Researcher: The target is an XRE family transcriptional regulator from Streptomyces, possibly just one domain: MAKARRTRPVAAEVRDEYAATRLRHELGFAVRTRRIELGLSQEEVGRRAHMTQSAVARFEAGGTVPSLPVLDRLAGALQLDLRVEMTPHAAGA

The starting design is an antibody Fv: VH: QVQLVQSGAEVKKPGASVKVSCKAFGYTFTSDNIHWVRQAPGQGLEWVGWIVPKLGKTNYAQKFQGRVTMTRDTSISTAYMELSRLRSDDTAVYYCARLDLKLNISDIWGQGTMVTVSS VL: DIQMTQSPSSVSASVGDRVTIACRASESIAGYLNWYQQRPGKAPQLLIYAASRLQSGVPSRFSGSGSGTDFTLTINSLQPEDFATYYCQQDLDVPRTFGGGTKLEIK

Folding the sequences together gives this model.
């Protein structure tokens, strides 16, 4: 980790890192929660999404950011619709 | 008050089957999952499987595939676990537990059902 | 299946002591780890979830840490009611395997 961090102002760099980490964890949590709601194993999700069980596990743990096509296959496997939105920061309001 | 109440102790001979019930009180039965865990005397905890009451979908530990069946009756908020072809090493206390889907935690446990398999 | 290894299997300690219990997973489980307390003749009770979050009503002398494969439960200033058996459990995937347990006994 030592690290690709740039020498930007601490608040901005820390905020950017937390936001990216938060997004990965939010996506992983949503996938895991939905999988458990459907009663599926990670292996079953992997078969449906054409992914290995270990890839599903890493994604659910927030360890990877899959491509949009992979995300779309995951969403289909879990009977979810994938939508991507970008909204203005509330702090600028 | 949220609770899970299990059926009473059972004594069985090898080769028989047992069906343990788990009745839910104080929450919407179909909102959360139910899983089953057993504990042989003096031993640790062993996950048996789970059921999704809303869907009836099940997952079983591989060790129990082909011998365990988990069902539910949503009209009486009750989950069931049936274990067939019993052997002496199936002697254990069998617990049901609620898997709270909001936090994904097992926060409410039944009191346990002792199943003794002896010749 | 993900194997969970607890150590030690038993600990003797006195009221007021600090105890640390270790749990290791055979592959990364990120932070998907729970700790349970079980008193003799009773069902398990959840202490900690998500590796480090205390369940409601659990005293602050309990804490959990770790991620990946290595996790610890720490009990600071043991109380008489803390003498029980403790289990870790991974809940990343099915089967949701438990560690072998750590029996905490009064010295």
């Amino acid at each position: 980790m030592a690290k690709a961090r740039r020498t930007r102002p601490v608040a901005a760099e820390v905020r950017d890192e937390y936001a990216a980490t938060r997004l990965r964890h939010e996506l992983g949590f949503a996938v895991r929660t939905r999988r458990i709601e459907l009663g599926l194993s990670q292996e079953e999700v992997g078969r449906r999404a054409h992914m290995t069980q270990s890839a599903v596990a890493r994604f659910e743990a927030g360890g990877t950011v899959p491509s949009l096509p992979v995300l779309d296959r995951l969403a289909g496997a879990l009977q979810l619709d994938l939508r991507v939105e970008m909204t203005p920061h509330a702090a600028g309001a | 008050q949220v609770q899970l109440v299990q059926s009473g102790a059972e004594v069985k001979k090898p080769g028989a089957s047992v069906k343990v019930s788990c009745k839910a009180f104080g929450y919407t039965f179909t909102s959360d999952n139910i899983h089953w865990v057993r504990q042989a005397p003096g031993q640790g905890l062993e996950w048996v499987g789970w059921i999704v009451p809303k869907l009836g979908k099940t997952n079983y530990a591989q060790k129990f595939q082909g011998r365990v069946t988990m069902t539910r009756d949503t009209s009486i908020s009750t989950a069931y676990m049936e274990l067939s072809r019993l052997r002496s090493d199936d002697t254990a206390v069998y617990y049901c537990a609620r898997l709270d889907l909001k936090l994904n935690i097992s926060d409410i446990w039944g009191q346990g059902t002792m199943v003794t398999v002896s010749s | 299946d993900i194997q969970m290894t607890q150590s030690p299997s038993s600990v003797s300690a006195s009221v007021g002591d600090r105890v640390t219990i270790a749990c290791r997973a055979s592959e990364s489980i990120a932070g998907y780890l729970n700790w349970y307390q079980q008193r003799p003749g009773k069902a398990p009770q959840l202490l900690i979830y998500a590796a480090s979050r205390l369940q409601s009503g659990v005293p602050s002398r309990f804490s959990g840490s770790g991620s990946g494969t290595d996790f610890t439960l720490t009990i600071n200033s043991l109380q008489p009611e803390d003498f029980a058996t403790y289990y870790c459990q991974q809940d990343l995937d099915v089967p949701r395997t438990f560690g072998g347990g750590t029996k905490l006994e009064i010295k």

How does it sit?

Modeller: All structures and binding effects here are computed, not measured. Numbering is sequential along each chain; HC and LC mark the antibody's heavy and light chains, and unprefixed residues are the target's.

The HC covers a helix end and the following loop. HC Asn33 hydrogen-bonds to the Ile36 backbone, HC Trp50 lies against Ile36 and Gly39, and HC Leu101, HC Leu55 and HC Lys57 meet Glu37, Leu38 and Gly39 respectively. LC Asp91 forms a salt bridge with Arg32, and LC Asp93 another with Arg35. LC Tyr32 rests on Arg32, with LC Arg96 nearby.

Researcher: What happens with HC asparagine 33 to glycine, HC asparagine 59 to histidine and LC aspartate 93 to phenylalanine?

Modeller: Computed binding goes down, and no reliable pose emerges. Removing the side chains that bond to Ile36 and Arg35 is a plausible cause, though the substitutions cannot be separated.

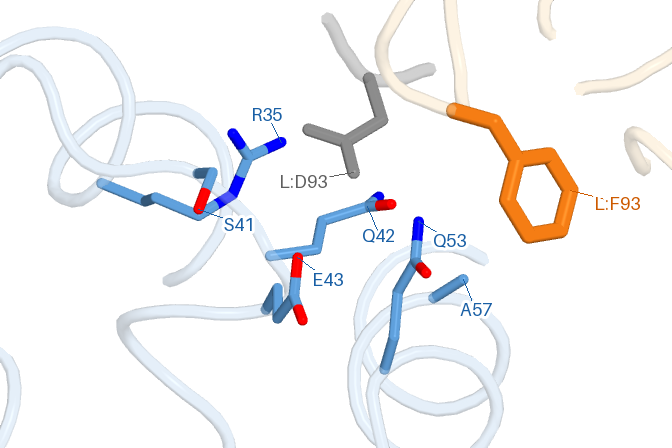
LC aspartate 93 to phenylalanine, old side chain gray and new orange, with target residues including Arg35 and Gln42 in blue. Only one of the repeated predictions is pictured each time, with dashes for its possible hydrogen bonds; the text counts only contacts that most of the models share.

Researcher: And LC tyrosine 32 to phenylalanine?

Modeller: Computed binding goes up, making this the baseline. The ring keeps Arg32 and adds Glu60 and Ala61, suggesting it fits better without the hydroxyl. LC Leu92 gains contacts with Gln42 and Ala57, and HC Leu101 with Ile36, while LC Ala30 leaves Ala61.

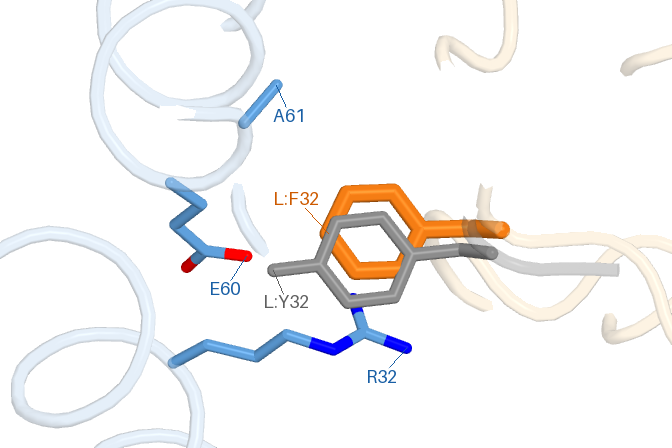
LC tyrosine 32 to phenylalanine, beside target Arg32, Glu60 and Ala61.

Researcher: What about HC leucine 99 to methionine with LC phenylalanine 32 to tyrosine?

Modeller: The pair lowers computed binding and leaves the placement uncertain. Restoring the hydroxyl probably undoes the previous gain. The effect of replacing HC Leu99, which only grazes Ile36, is unresolved.

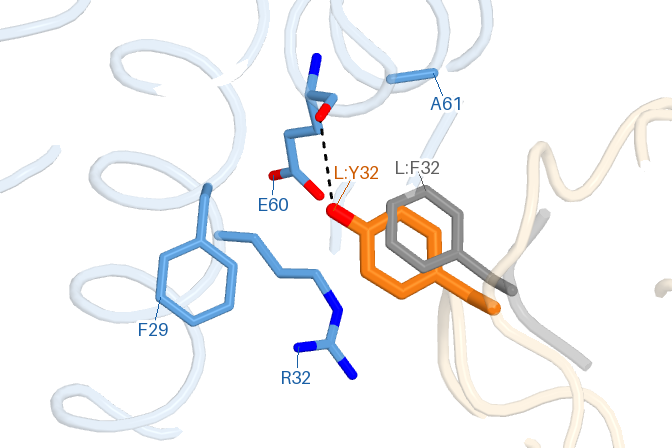
LC phenylalanine 32 to tyrosine, near target Phe29, Arg32, Glu60 and Ala61.

Researcher: HC leucine 101 to isoleucine with HC asparagine 104 to leucine?

Modeller: Computed binding goes up sharply, and both enter the baseline. Where HC Asn104 hardly reaches the target, leucine nestles against Phe29, Arg32, Thr33 and Ile36, and HC Leu99 now engages Ile36 too. HC Ile101 keeps the same partners, so covering that largely nonpolar helix face is the likelier explanation, although neither substitution is isolated.

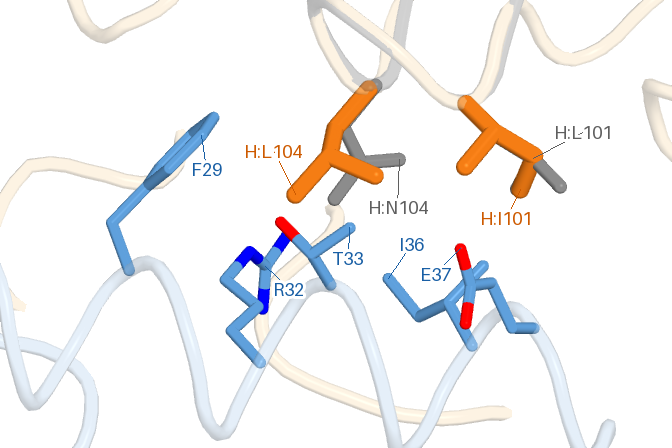
HC asparagine 104 to leucine and HC leucine 101 to isoleucine, with target Phe29, Arg32, Thr33, Ile36 and Glu37.

Researcher: How about HC lysine 57 to threonine, HC lysine 102 to asparagine and LC phenylalanine 32 to leucine?

Modeller: This variant sends computed binding far down. It gives up the ring against Arg32 and the lysine against Gly39, but without a dependable structure the cause stays open.

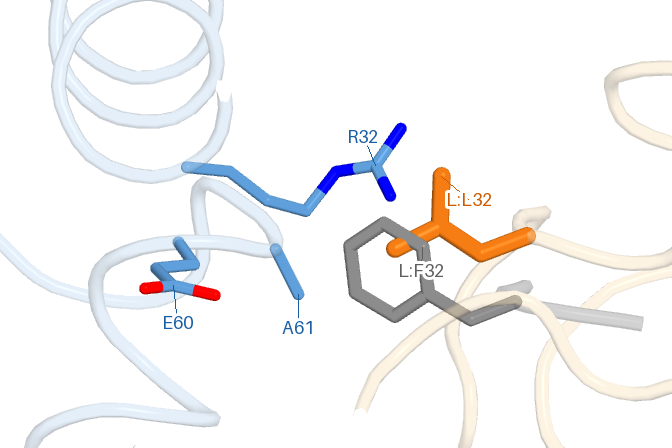
LC phenylalanine 32 to leucine, beside target Arg32, Glu60 and Ala61.

Researcher: HC tryptophan 50 to leucine, HC isoleucine 101 to threonine and LC leucine 92 to glutamate?

Modeller: Computed binding drops. Both HC positions lose Ile36, and LC Glu92 loses Ala57 while bonding to Gln42 through its side chain instead of its backbone. Reduced nonpolar coverage may be the cost.

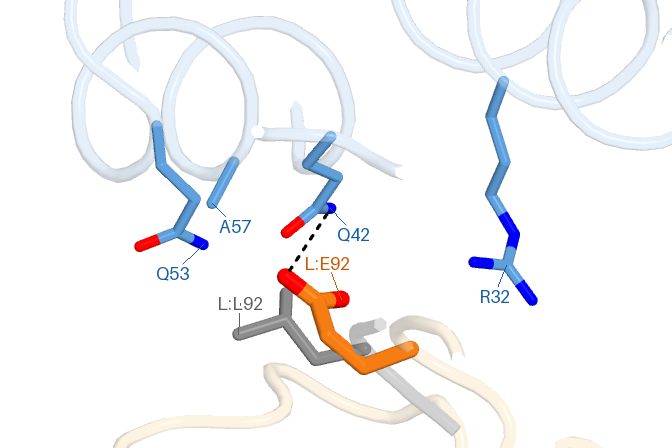
LC leucine 92 to glutamate, among target Arg32, Gln42, Gln53 and Ala57.

Researcher: What follows from HC valine 52 to asparagine, HC leucine 104 to glycine and LC phenylalanine 32 to tyrosine?

Modeller: A large fall in computed binding, with no trustworthy pose. Glycine has no side chain to cover the helix face, and the returning hydroxyl probably adds to the loss.

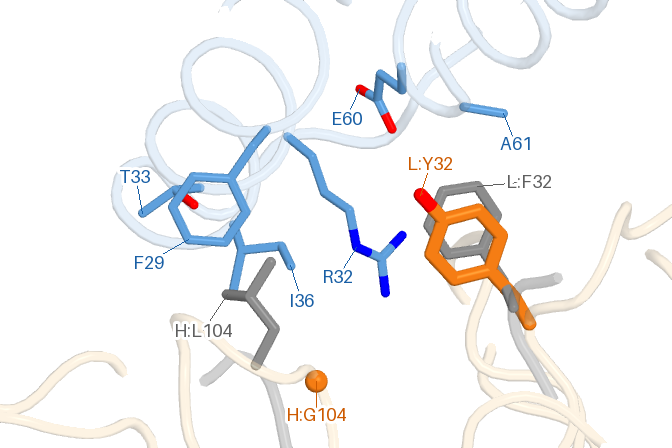
LC phenylalanine 32 to tyrosine and HC leucine 104 to glycine, around target Phe29, Arg32, Ile36 and Ala61.

Researcher: And HC valine 52 to asparagine with HC isoleucine 101 to valine?

Modeller: Computed binding goes down steeply, and the geometry is unsettled. A shorter side chain might cover Ile36 and Glu37 less well, and asparagine might be costly to shield from water, but the baseline contacts hardly explain so large a drop.

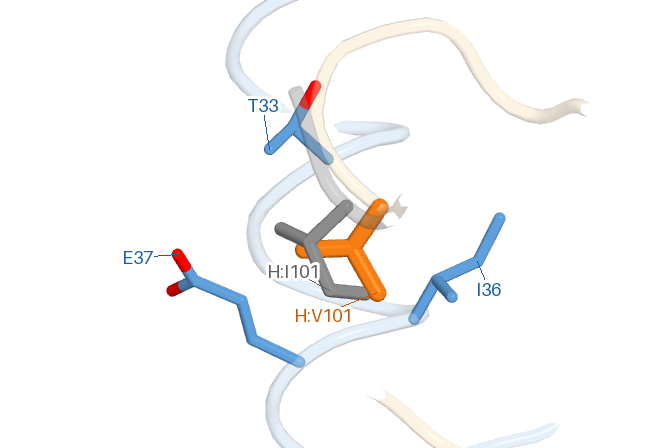
HC isoleucine 101 to valine, laid onto the baseline pose beside target Thr33, Ile36 and Glu37.

Researcher: HC valine 52 to threonine, HC isoleucine 101 to leucine and LC arginine 96 to tyrosine?

Modeller: Together they raise computed binding and become the baseline. LC Tyr96 only brushes Ile36, but a positive charge beside Arg32 is gone. Both HC positions keep their contacts, so relief of repulsion is a reasonable inference, though untested alone.

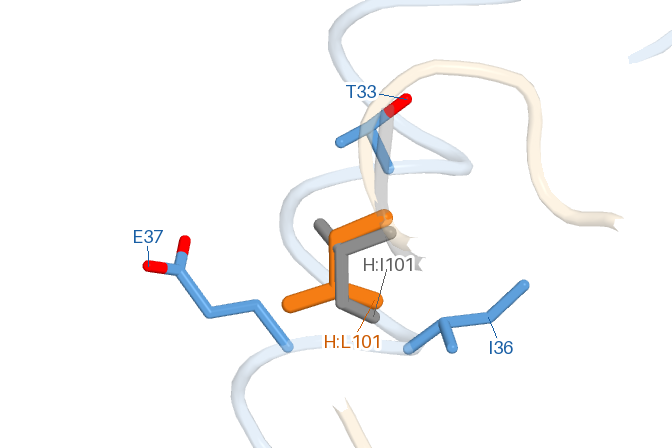
HC isoleucine 101 to leucine, beside target Thr33, Ile36 and Glu37.

Researcher: What about HC threonine 52 to tryptophan, HC leucine 55 to methionine and LC leucine 92 to asparagine?

Modeller: Computed binding falls a long way. The tryptophan reaches Glu37 and Leu38, but HC Met55 loses Leu38 and HC Lys57 loses Gly39, perhaps through crowding. LC Asn92 trades Ala57 packing for another hydrogen bond to Gln42.

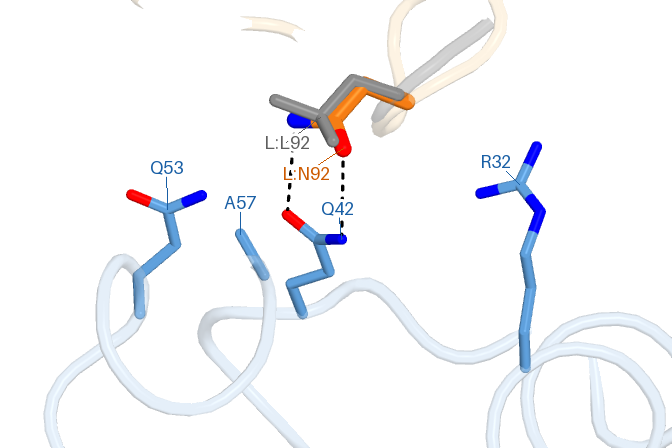
LC leucine 92 to asparagine, among target Arg32, Gln42, Gln53 and Ala57.

Researcher: HC tryptophan 50 to leucine, HC threonine 52 to isoleucine and HC leucine 101 to glutamine?

Modeller: Here computed binding goes down heavily. Ile36 loses packing from HC positions 50, 99 and 101, plus its hydrogen bond from HC Asn33. A new bond from HC Lys57 to the Gly39 backbone apparently cannot compensate.

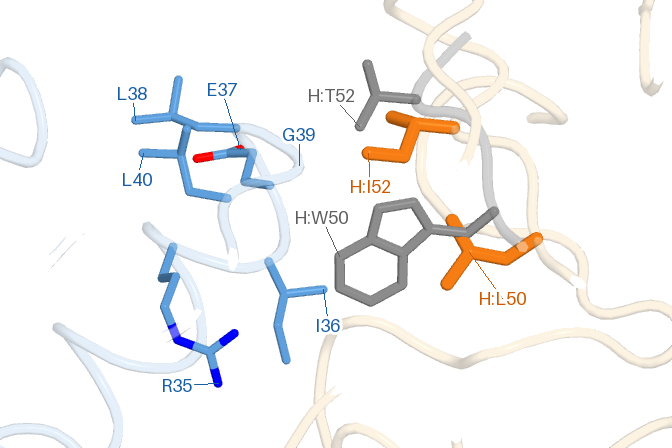
HC threonine 52 to isoleucine and HC tryptophan 50 to leucine, along target Arg35 through Leu40.

Researcher: HC leucine 103 to arginine, LC phenylalanine 32 to tyrosine and LC leucine 92 to tryptophan?

Modeller: Computed binding ends up much lower. HC Arg103 loses a faint touch on Phe29, and LC Tyr32 loses Ala61. LC Trp92 spreads onto Glu60 and Ala61 but gives up its backbone bond to Gln42, suggesting that its bulk displaces the loop.

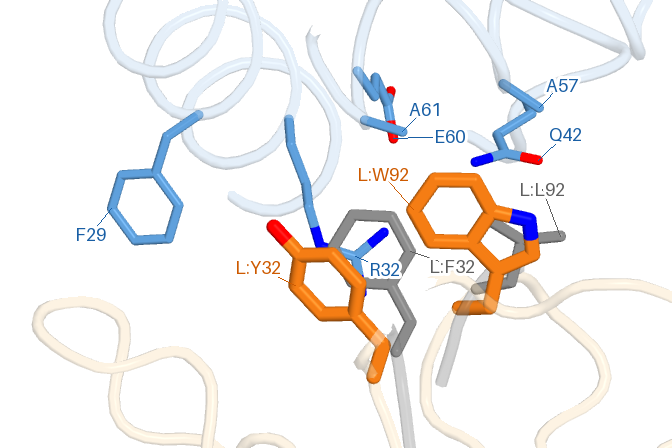
LC leucine 92 to tryptophan and LC phenylalanine 32 to tyrosine, near target Arg32, Gln42, Glu60 and Ala61.

Researcher: What does LC phenylalanine 32 to lysine do alone?

Modeller: It brings computed binding down. Lysine still lies against Arg32 but loses Ala61, and the neighbouring positive charges probably repel.

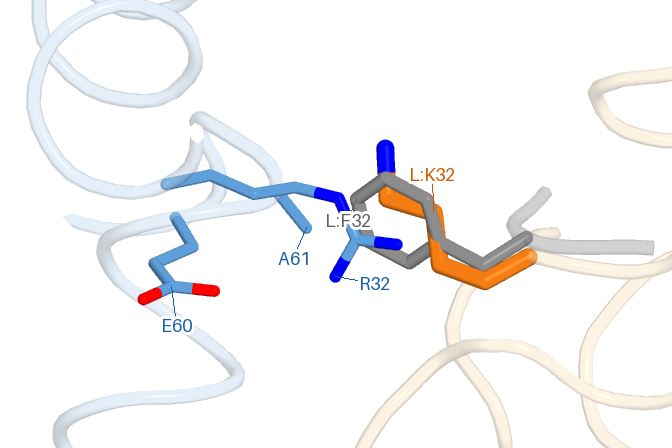
LC phenylalanine 32 to lysine, beside target Arg32, Glu60 and Ala61.

Researcher: HC leucine 99 to glutamine, HC leucine 104 to isoleucine and LC leucine 92 to aspartate?

Modeller: Computed binding declines. HC Gln99 only skims Ile36, HC Ile104 misses Arg32, and LC Asp92, despite an added bond to Gln42, loses Ala57 and brings negative charge near Glu60. Any of these could contribute.

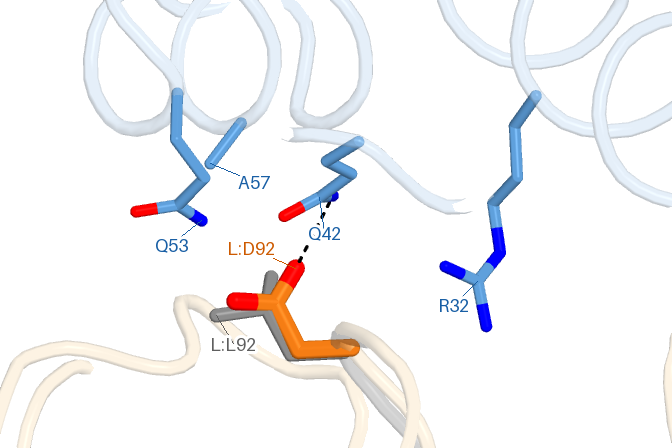
LC leucine 92 to aspartate, among target Arg32, Gln42, Gln53 and Ala57.

Researcher: And HC asparagine 33 to methionine with LC leucine 92 to tryptophan?

Modeller: That takes computed binding down sharply. Methionine touches Ile36 but cannot replace asparagine's hydrogen bond, and HC Leu99 loses Ile36. LC Trp92 gains Ala61 while losing its backbone bond to Arg35. The new packing seems a poor exchange for those bonds.

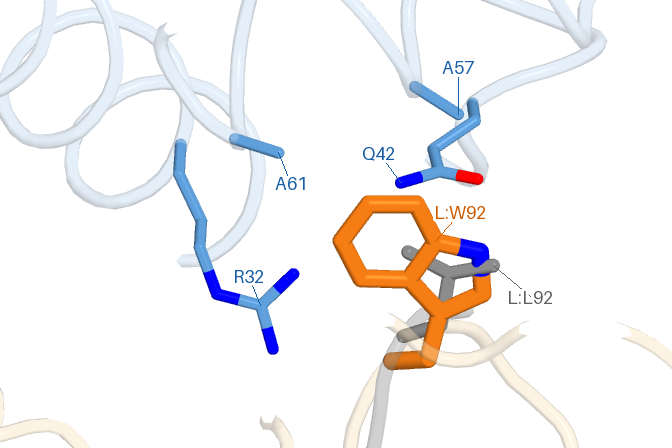
LC leucine 92 to tryptophan, among target Arg32, Gln42, Ala57 and Ala61.

Researcher: HC tryptophan 50 to methionine with HC leucine 101 to arginine?

Modeller: Computed binding goes down. Arginine forms a salt bridge with Glu37, but both positions and HC Leu99 come away from Ile36. The charge pair probably does not repay the lost hydrophobic contact.

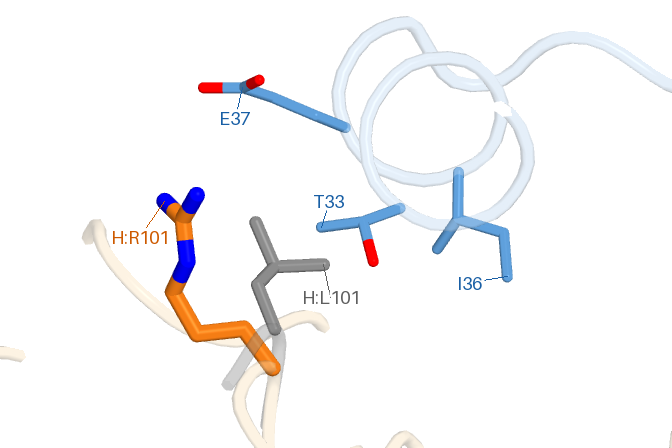
HC leucine 101 to arginine, beside target Thr33, Ile36 and Glu37.

Researcher: How about HC leucine 99 to isoleucine?

Modeller: Computed binding holds about level, and the baseline stays. Isoleucine only grazes Ile36, and HC Leu101 also loses that contact, so some loosening here appears tolerable.

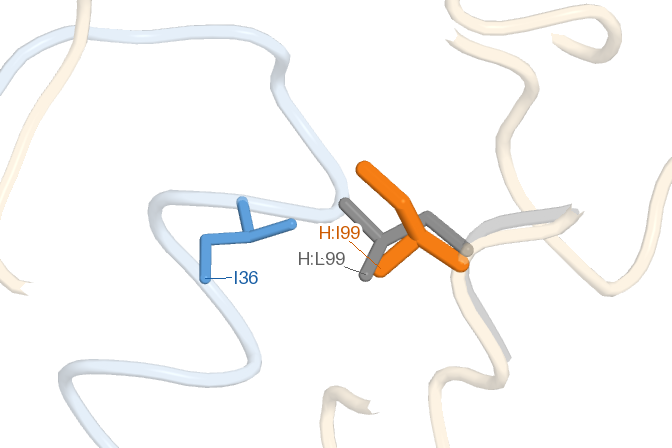
HC leucine 99 to isoleucine, beside target Ile36.

Researcher: Which design is best overall?

Modeller: The baseline carrying HC Thr52, HC Leu104, LC Phe32 and LC Tyr96, with HC position 101 back at leucine. Its computed binding is far above the start's, and its predicted interface is confident.

Its sequence is: VH: QVQLVQSGAEVKKPGASVKVSCKAFGYTFTSDNIHWVRQAPGQGLEWVGWITPKLGKTNYAQKFQGRVTMTRDTSISTAYMELSRLRSDDTAVYYCARLDLKLLISDIWGQGTMVTVSS VL: DIQMTQSPSSVSASVGDRVTIACRASESIAGFLNWYQQRPGKAPQLLIYAASRLQSGVPSRFSGSGSGTDFTLTINSLQPEDFATYYCQQDLDVPYTFGGGTKLEIK

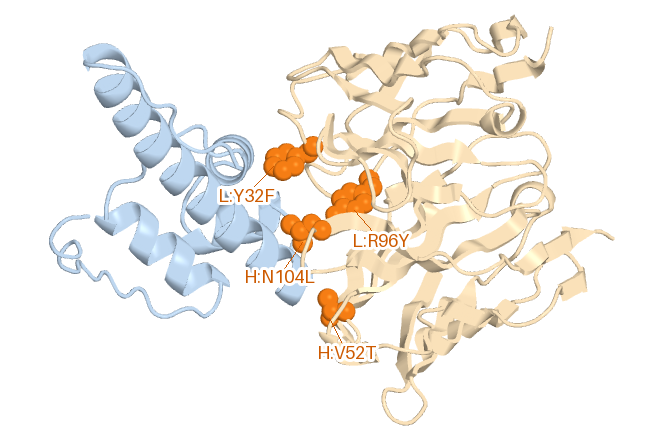
The whole complex, target pale blue and binder pale orange, with side chains that differ from the start as orange spheres.

Researcher: What does this target want from a binder?

Modeller: The predictions favor a hydrophobic surround for Ile36 and its helix: HC Trp50, HC Leu104, and leucine or isoleucine at HC positions 99 and 101, with HC Asn33 bonding to the target backbone. Compact threonine or valine suits HC position 52, while HC Leu55 and HC Lys57 cover Leu38 and Gly39.

On the LC side, the favored designs keep LC Asp91 and LC Asp93 paired with Arg32 and Arg35, the plain ring of LC Phe32 against Arg32 and Ala61, and LC Leu92 touching Ala57 with its backbone bonds intact.

They argue against positive charge near Arg32, tyrosine at LC position 32, bulky or polar replacements for LC Leu92, and trading Ile36 coverage for polar contacts. Most of these preferences come from combined substitutions, so those at LC position 32 have the most direct support.